# Fitting a helical minibinder to a STAS/SEC14 domain

The site considered here, on a STAS/SEC14 domain-containing protein from *Lysobacter*, mixes aliphatic and aromatic side chains with charges of both signs. A binder must cover the nonpolar surface while giving the neighbouring glutamates and arginines either suitable partners or access to water. All structures and outcomes below are a structural model's predictions, untested by experiment.

The target sequence, possibly one domain of the protein, is: MDATWGHEDESPPESPPDDFGPVTMQWDRSIPGVLRVVIHGIGGDADAALRRWLYNFNMAREAGLRRILVVLELDGPQISEPRLARMIAAVASTDVGEFRVAIVQTRIERQNNDELGVLIAIEHGITARVFPDERSALVWLHYGER

The starting design, a 78-residue minibinder with two helices, is: KKKKIKKKIKKIEEELEILEKILRALYPLYKFFRKSGKDDPDEWEEILKYIRDLIKDFEHLISERLLELEEAKKELEQ

Computed backbone of the complex, before any changes:
């Protein structure tokens, strides 16, 4: 499905519930206590991003996990600040206050947008942080673990 | 020796606690100016950039110390 229900200049179409945009998500539960997801493809669609976040929070919740490691390997345009703010407010309206979310962004030119998103998330009470690599993200997720 | 490594880990954890407290103080400051400029996005642009740069600096320092912590913890398990 190419249509997204978050396009501001279009009427929201009726979309399938699992339309995550032109991306793949690869889940990995091998790290104790952590849901790891690698997201690869074309980003820039705030509604698709919202569905991906909600899906991943739900998957973690159903697995009894409260730590999420998201590795972003996305090309394409970045989500504008107003759309990012609306997406994050929608995520924050769900039961996500017990989660700790690490976002890994290795591309320097995309880090400012991810950091803005994290700052907005923190305003909503979501524990989140951006990292340049998975190693530092994992240590932060497990901070003080033996 | 393991006791020396444990002392190093404790020092890194104490430094991380301080850095985290500083970073956490920067978040409400950023929020204040972002909300204050809501009707005029240019009103606080320079201050917001300065605060974002500070946040990035402390996040970088924290990331470096987290990697040192992980290395020290691996060494402890050897």
């Amino acid at each position: 499905m190419d249509a997204t229900w978050g396009h501001e200049d279009e009427s929201p179409p009726e979309s399938p519930p699992d339309d995550f945009g032109p991306v793949t998500m690869q889940w990995d539960r091998s790290i104790p206590g952590v849901l790891r997801v690698v997201i690869h493809g074309i980003g820039g669609d705030a509604d698709a991003a919202l569905r991906r976040w909600l899906y991943n929070f739900n998957m973690a919740r159903e697995a009894g996990l409260r730590r999420i490691l998201v590795v972003l390997e996305l090309d394409g345009p970045q989500i504008s600040e107003p759309r990012l703010a609306r997406m994050i407010a929608a995520v924050a309206s769900t039961d996500v206050g017990e989660f700790r979310v690490a976002i890994v962004q290795t591309r320097i030119e995309r880090q400012n947008n991810d950091e803005l998103g994290v700052l907005i998330a923190i305003e909503h009470g979501i524990t989140a942080r951006v990292f340049p690599d998975e190693r530092s993200a994992l240590v932060w997720l497990h901070y003080g673990e033996r | 020796k393991k006791k020396k490594i444990k002392k190093k880990i404790k020092k890194i954890e104490e430094e991380l606690e301080i850095l985290e407290k500083i970073l956490r103080a920067l978040y409400p400051l950023y929020k204040f100016f972002r909300k204050s400029g809501k009707d005029d996005p240019d009103e606080w642009e320079e201050i917001l950039k300065y605060i974002r740069d500070l946040i990035k600096d402390f996040e970088h320092l924290i990331s470096e110390r987290l990697l040192e912590l992980e290395e020290a913890k691996k060494e402890l398990e050897q």

Each trial alters the best design so far, called the parent, and is judged against it. All changes are made in the binder.

## The first helix and the flanking salt bridges

The first trial combines L16W in helix 1 with K73G in helix 2, at positions that make no steady contact with the target. Binding is predicted to worsen greatly, and the model cannot place the variant with confidence. No lost contact explains this, although a bulky tryptophan or a helix-weakening glycine could disturb the binder's fold.

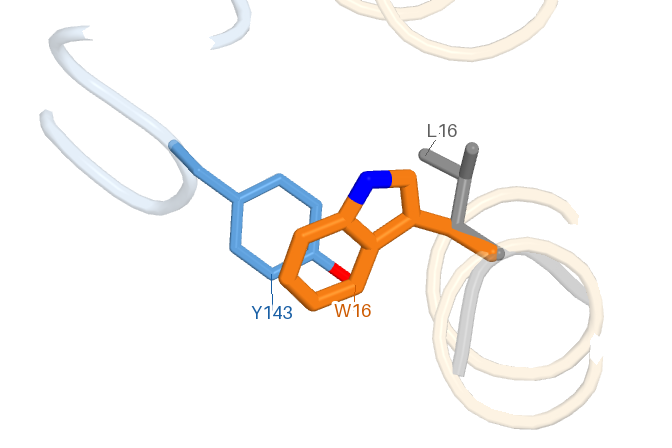
L16W, overlaid on the parent's pose near target Tyr143, with the old side chain in gray, the new in orange and target residues in blue. These views use one predicted model apiece and draw its polar contacts as dashes; the text follows the consensus of the predictions, so the two can differ.

The second trial pairs E20D with E70L. Binder Glu20 forms a salt bridge with target Arg129, while Glu70, on helix 2, bridges to target Arg135 and rests against Val139. Predicted recognition of the target is poorer than in the parent, and no reliable pose emerges. Aspartate has a shorter reach and leucine has no charge, so either change could be responsible.

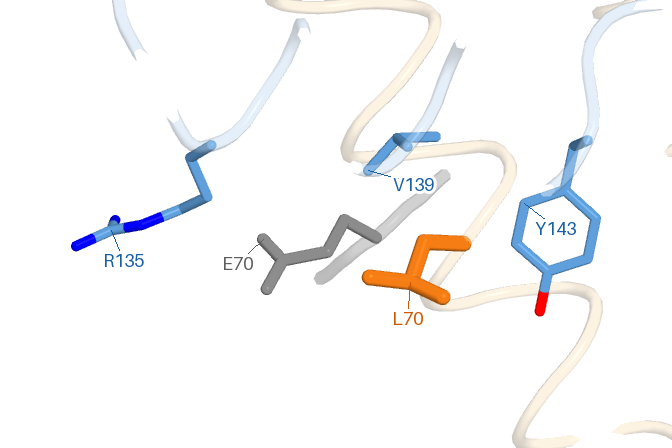
E70L beside target Arg135, Val139 and Tyr143.

Next, R34E reverses the charge of a helix 1 arginine that pairs with target Glu81 and Glu123, and K73Q replaces a lysine with no steady partner. According to the model, the pair likely diminishes binding. The pose is uncertain, but repulsion among the three glutamates is a plausible cause. The starting design remains the parent.

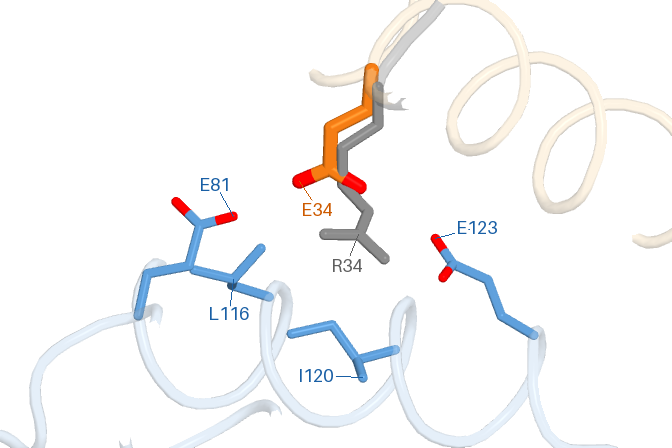
R34E, overlaid on the parent's pose, with target Glu81, Leu116, Ile120 and Glu123.

One turn back along helix 1, Y30H replaces a tyrosine lying against target Leu119. Predicted binding improves greatly, and this variant becomes the parent. His30 touches the same leucine, and a close approach between the like charges of binder Lys74 and target Arg135 disappears. The smaller ring may fit better where nonpolar surface meets acidic surface, though the contacts hardly explain so large a gain.

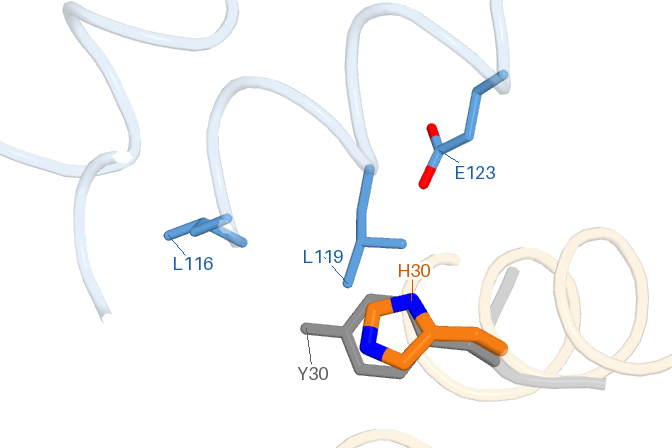
Y30H with target Leu116, Leu119 and Glu123.

## The second helix and the aromatic patch

E70Q removes the charge from binder Glu70, which in this parent pairs with target Arg135 and touches Val139 and Tyr143. In this variant, computed recognition is far poorer than in the parent. The binder adopts another pose, in which Gln70 has no steady contact. Loss of the salt bridge may contribute.

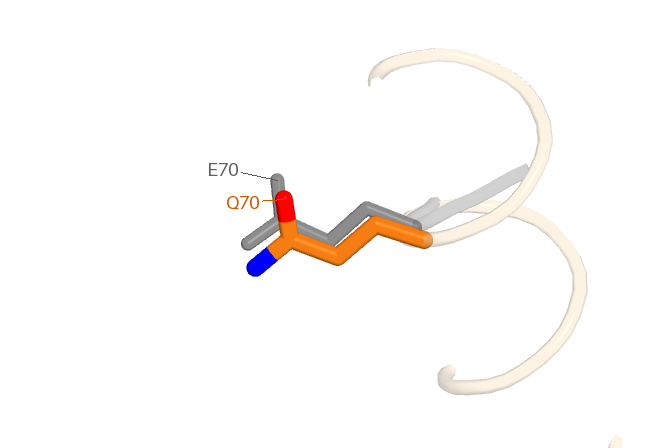
E70Q, with the parent overlaid on the variant's pose and no target residue near enough to draw.

E70R gives the same position a positive charge, while K73D replaces a lysine that now lies against target Tyr143. The model suggests little or no effect on binding, and the parent is kept. Arg70 touches target Tyr143 but sits near the like charge of Arg135; Asp73 only grazes that tyrosine, and binder Leu67 loses contact with Arg135. The salt bridge therefore seems dispensable here, perhaps because the two reversed charges, a helical turn apart, compensate for each other.

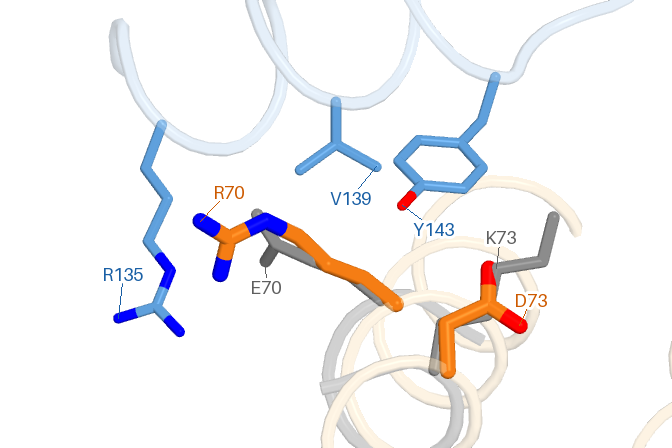
E70R and K73D with target Arg135, Val139 and Tyr143.

L66A trims a leucine nestled against target Val139, Trp140, Tyr143 and Gly144. Predicted binding holds about level, and the change is not carried forward. Ala66 merely brushes Val139, and binder Glu70 and Lys73 leave Tyr143, while binder Lys74 again nears target Arg135. New contacts, from binder Leu16 to target Tyr143 and binder Leu67 to target Ser136, may offset these losses.

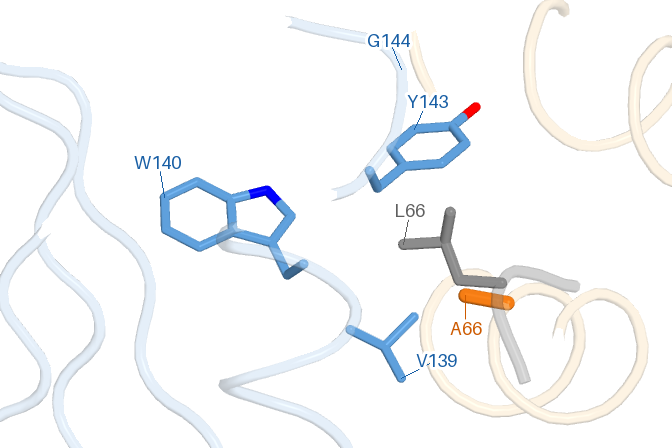
L66A facing target Val139, Trp140, Tyr143 and Gly144.

L69M exchanges a leucine touching target Tyr143 for a longer, more flexible side chain. Modelled recognition falls far below the parent's, and the variant finds no dependable pose. Since both residues are nonpolar, the branched shape of leucine may be what matters.

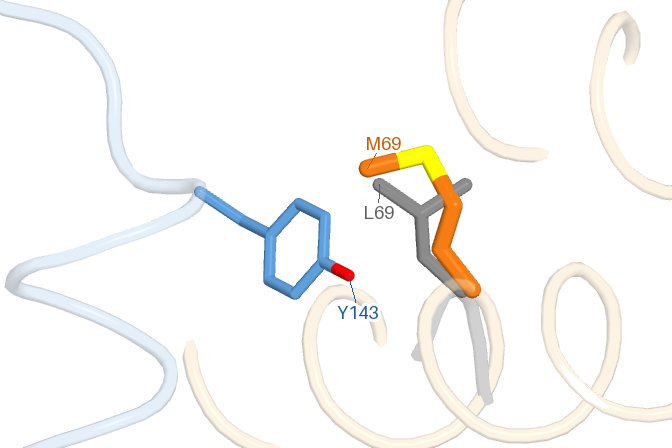
L69M, overlaid on the parent's pose, beside target Tyr143.

S63H enlarges a serine that grazes target Phe131, and L66K puts a charge in place of the leucine facing target Val139, Trp140 and Tyr143. From what the model says, the pair likely diminishes binding severely, leaving the placement uncertain. Because alanine is tolerated at position 66, burial of the lysine's charge or crowding by histidine is a likelier cause than loss of the leucine.

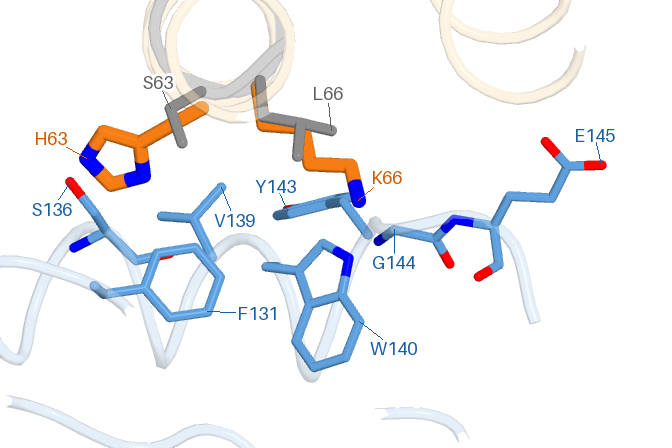
L66K and S63H, overlaid on the parent's pose, with target Phe131, Ser136, Val139, Trp140, Tyr143, Gly144 and Glu145.

## Polar and nonpolar contacts across both helices

R34I replaces the arginine that bridges target Glu81 and Glu123 and leans on Ile120, while L67I reshapes a leucine touching target Arg135. Binding is expected to worsen sharply. The binder sits differently, with Ile67 still against Arg135 but Ile34 lacking a steady partner. The missing salt bridges offer the simplest explanation, though neither change is tested alone.

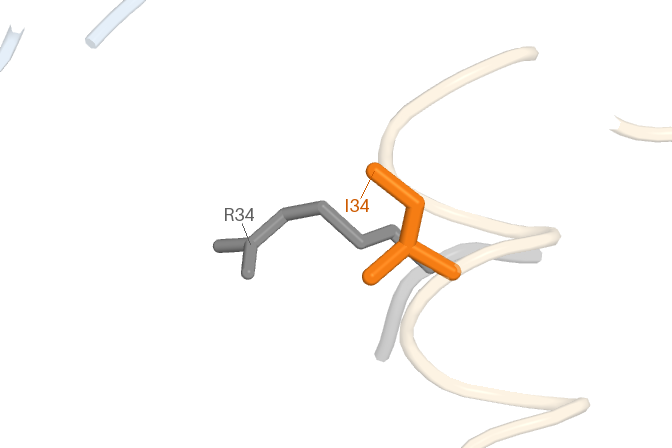
R34I, with the parent overlaid on the variant's pose and no target residue within drawing range.

R24N and K56E come together. Binder Arg24 pairs with target Glu145, and binder Lys56 hydrogen-bonds to target Asn112 and lies along Glu115. Predicted recognition is much poorer than in the parent, with no well-defined pose. Removing two positive charges near acidic residues, and making one negative, probably spoils the electrostatic match.

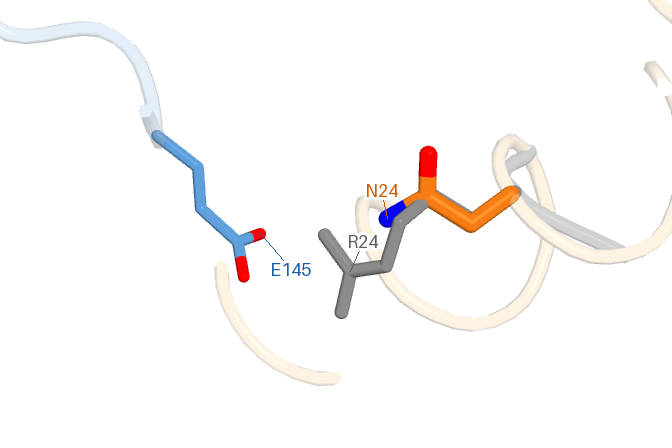
R24N, overlaid on the parent's pose, near target Glu145.

Y27N replaces a tyrosine covering target Leu119 and Ile122, and K56N shortens the lysine that reaches target Asn112 and Glu115. The model indicates that binding likely weakens greatly, and it cannot settle on a placement. Asparagine offers neither the ring's broad surface nor the lysine's reach and charge, so both losses may count.

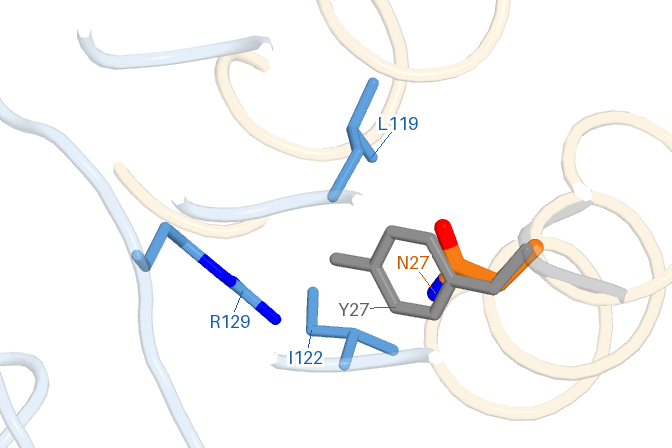
Y27N, overlaid on the parent's pose, with target Leu119, Ile122 and Arg129.

R34N alters the partner of target Glu81 and Glu123, this time alongside L66I on the aromatic patch. Computed binding worsens greatly. The pose shifts, and neither new residue keeps a steady contact. Lost salt bridges are again a plausible cause, although isoleucine, which branches near the backbone, may also fit poorly.

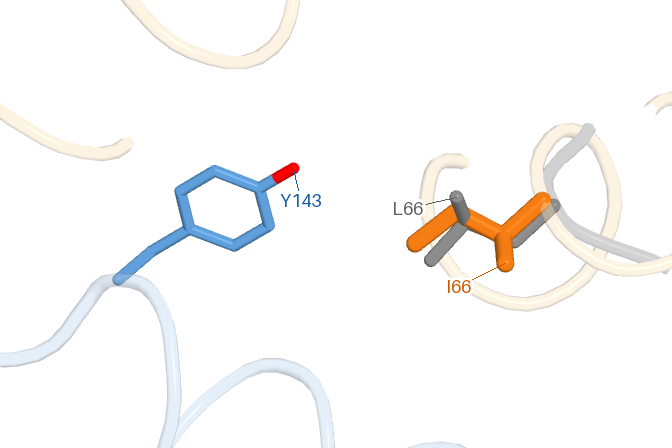
L66I near target Tyr143, with the parent overlaid on the variant's pose.

L69A cuts the leucine beside target Tyr143 back to a methyl group. In this variant, recognition is predicted to be far poorer than in the parent. The binder takes a different pose, with Ala69 out of steady contact. Together with L69M, this suggests that leucine's size and shape help seat helix 2.

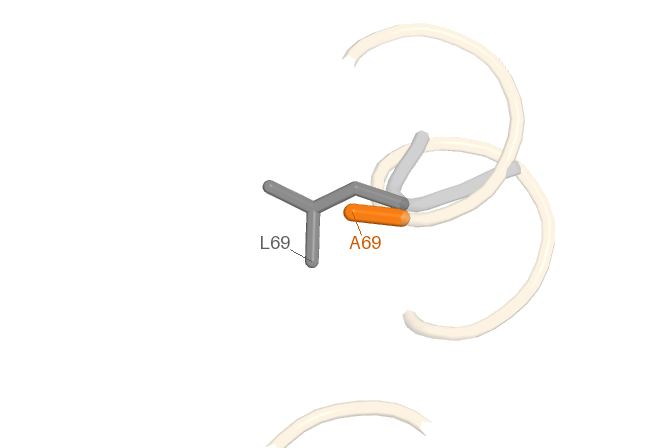
L69A, with the parent overlaid on the variant's pose and no target residue close enough to show.

R34T and E70Y replace two salt-bridging residues, the first paired with target Glu81 and Glu123, the second with target Arg135. By the model's account, they likely diminish binding substantially, and no trustworthy pose results. Threonine cannot reproduce arginine's charge pairing, and tyrosine may crowd the aromatic patch. The Y30H design remains the parent.

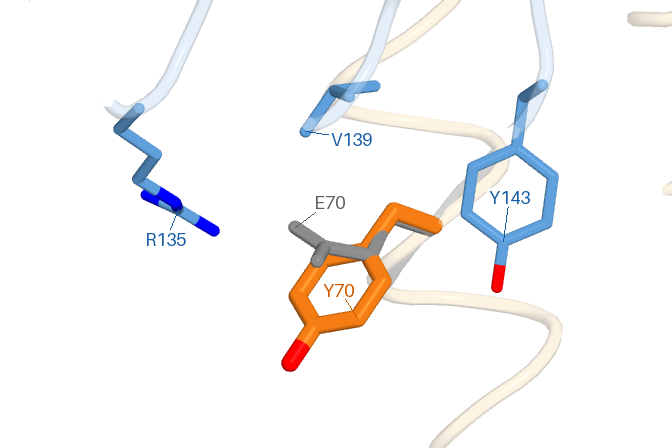
E70Y, overlaid on the parent's pose, with target Arg135, Val139 and Tyr143.

## The chain ends and the face of the second helix

K1S, at the amino terminus, and K74I, late in helix 2, replace lysines that have no steady target contact in the parent. Predicted binding improves, and both changes are carried forward. Neither new residue engages the target steadily, so direct contacts do not explain the gain. Less positive charge in the vicinity of target Arg135 is one possible reason.

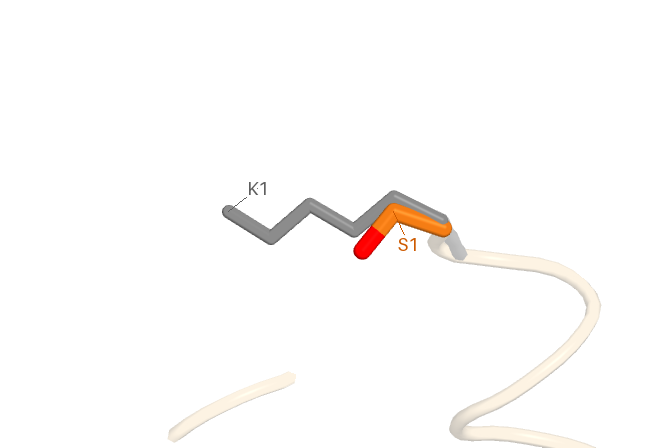
K1S, with no target residue near enough to draw.

E59N neutralizes a glutamate that touches target Arg129 but lies near the like-charged Glu115, while L67F enlarges the leucine against target Arg135. Modelled recognition is improved over the parent, and both changes are kept. Asn59 lightly touches target Glu115, Arg129 and Val130, and Phe67 spreads across Arg135, Ser136 and Val139. Binder Arg52 gains a hydrogen bond and packing with target Asn112, and binder Arg34 adds packing against Glu81, although binder Glu71 loses its salt bridge to Arg135. Reduced repulsion and broader packing may both contribute.

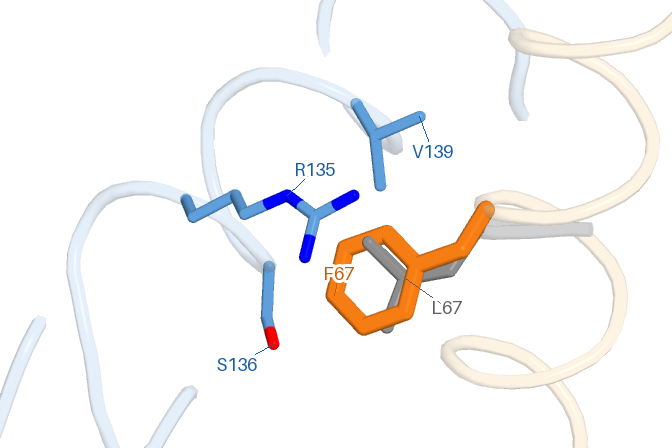
L67F against target Arg135, Ser136 and Val139.

## The interface as a whole

The best design overall carries K1S, Y30H, E59N, L67F and K74I. It is predicted to bind far better than the starting design, and its interface is modelled with confidence.

Its sequence is: SKKKIKKKIKKIEEELEILEKILRALYPLHKFFRKSGKDDPDEWEEILKYIRDLIKDFNHLISERLFELEEAKIELEQ

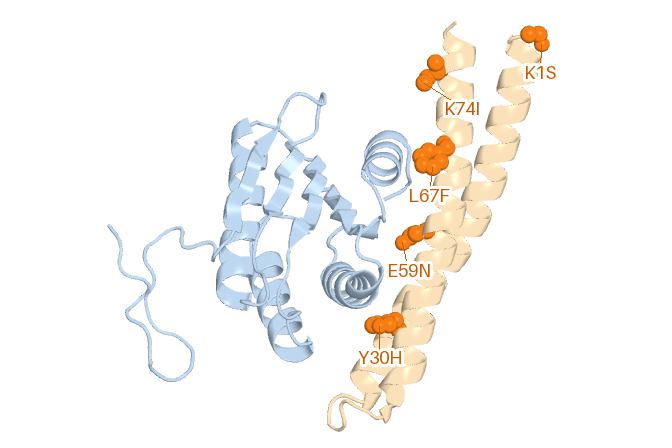
The final complex, with the target in pale blue, the binder in pale orange and side chains that differ from the start as orange spheres.

On helix 1, the predictions favor histidine over tyrosine at position 30, against target Leu119; this is the only gain traced to a single change. They also appear to favor an aromatic ring at 27 over target Leu119 and Ile122, and long, complementary charges: Arg34 for target Glu81 and Glu123, Glu20 for target Arg129, and Arg24 for target Glu145. These four preferences rest on paired changes and are less certain.

On helix 2, Arg52 and Asp53 hydrogen-bond to target Asn112 and Ile55 meets target Glu115 and Leu119, though none is varied. Binder Leu66, Phe67, Glu70 and Lys73 cover the surface around target Val139 and Tyr143. The predictions favor a neutral amide at 59 together with an aromatic ring at 67, and uncharged residues at 1 and 74 as a pair. They also favor leucine at 69, even though it is not among the final design's direct contacts, whereas position 66 tolerates alanine.

The model argues against methionine or alanine at 69 and against glutamine alone at 70. More tentatively, it disfavors removing the positive charge at 34 or 56, placing a charge at 66, or introducing tryptophan at 16 together with glycine at 73.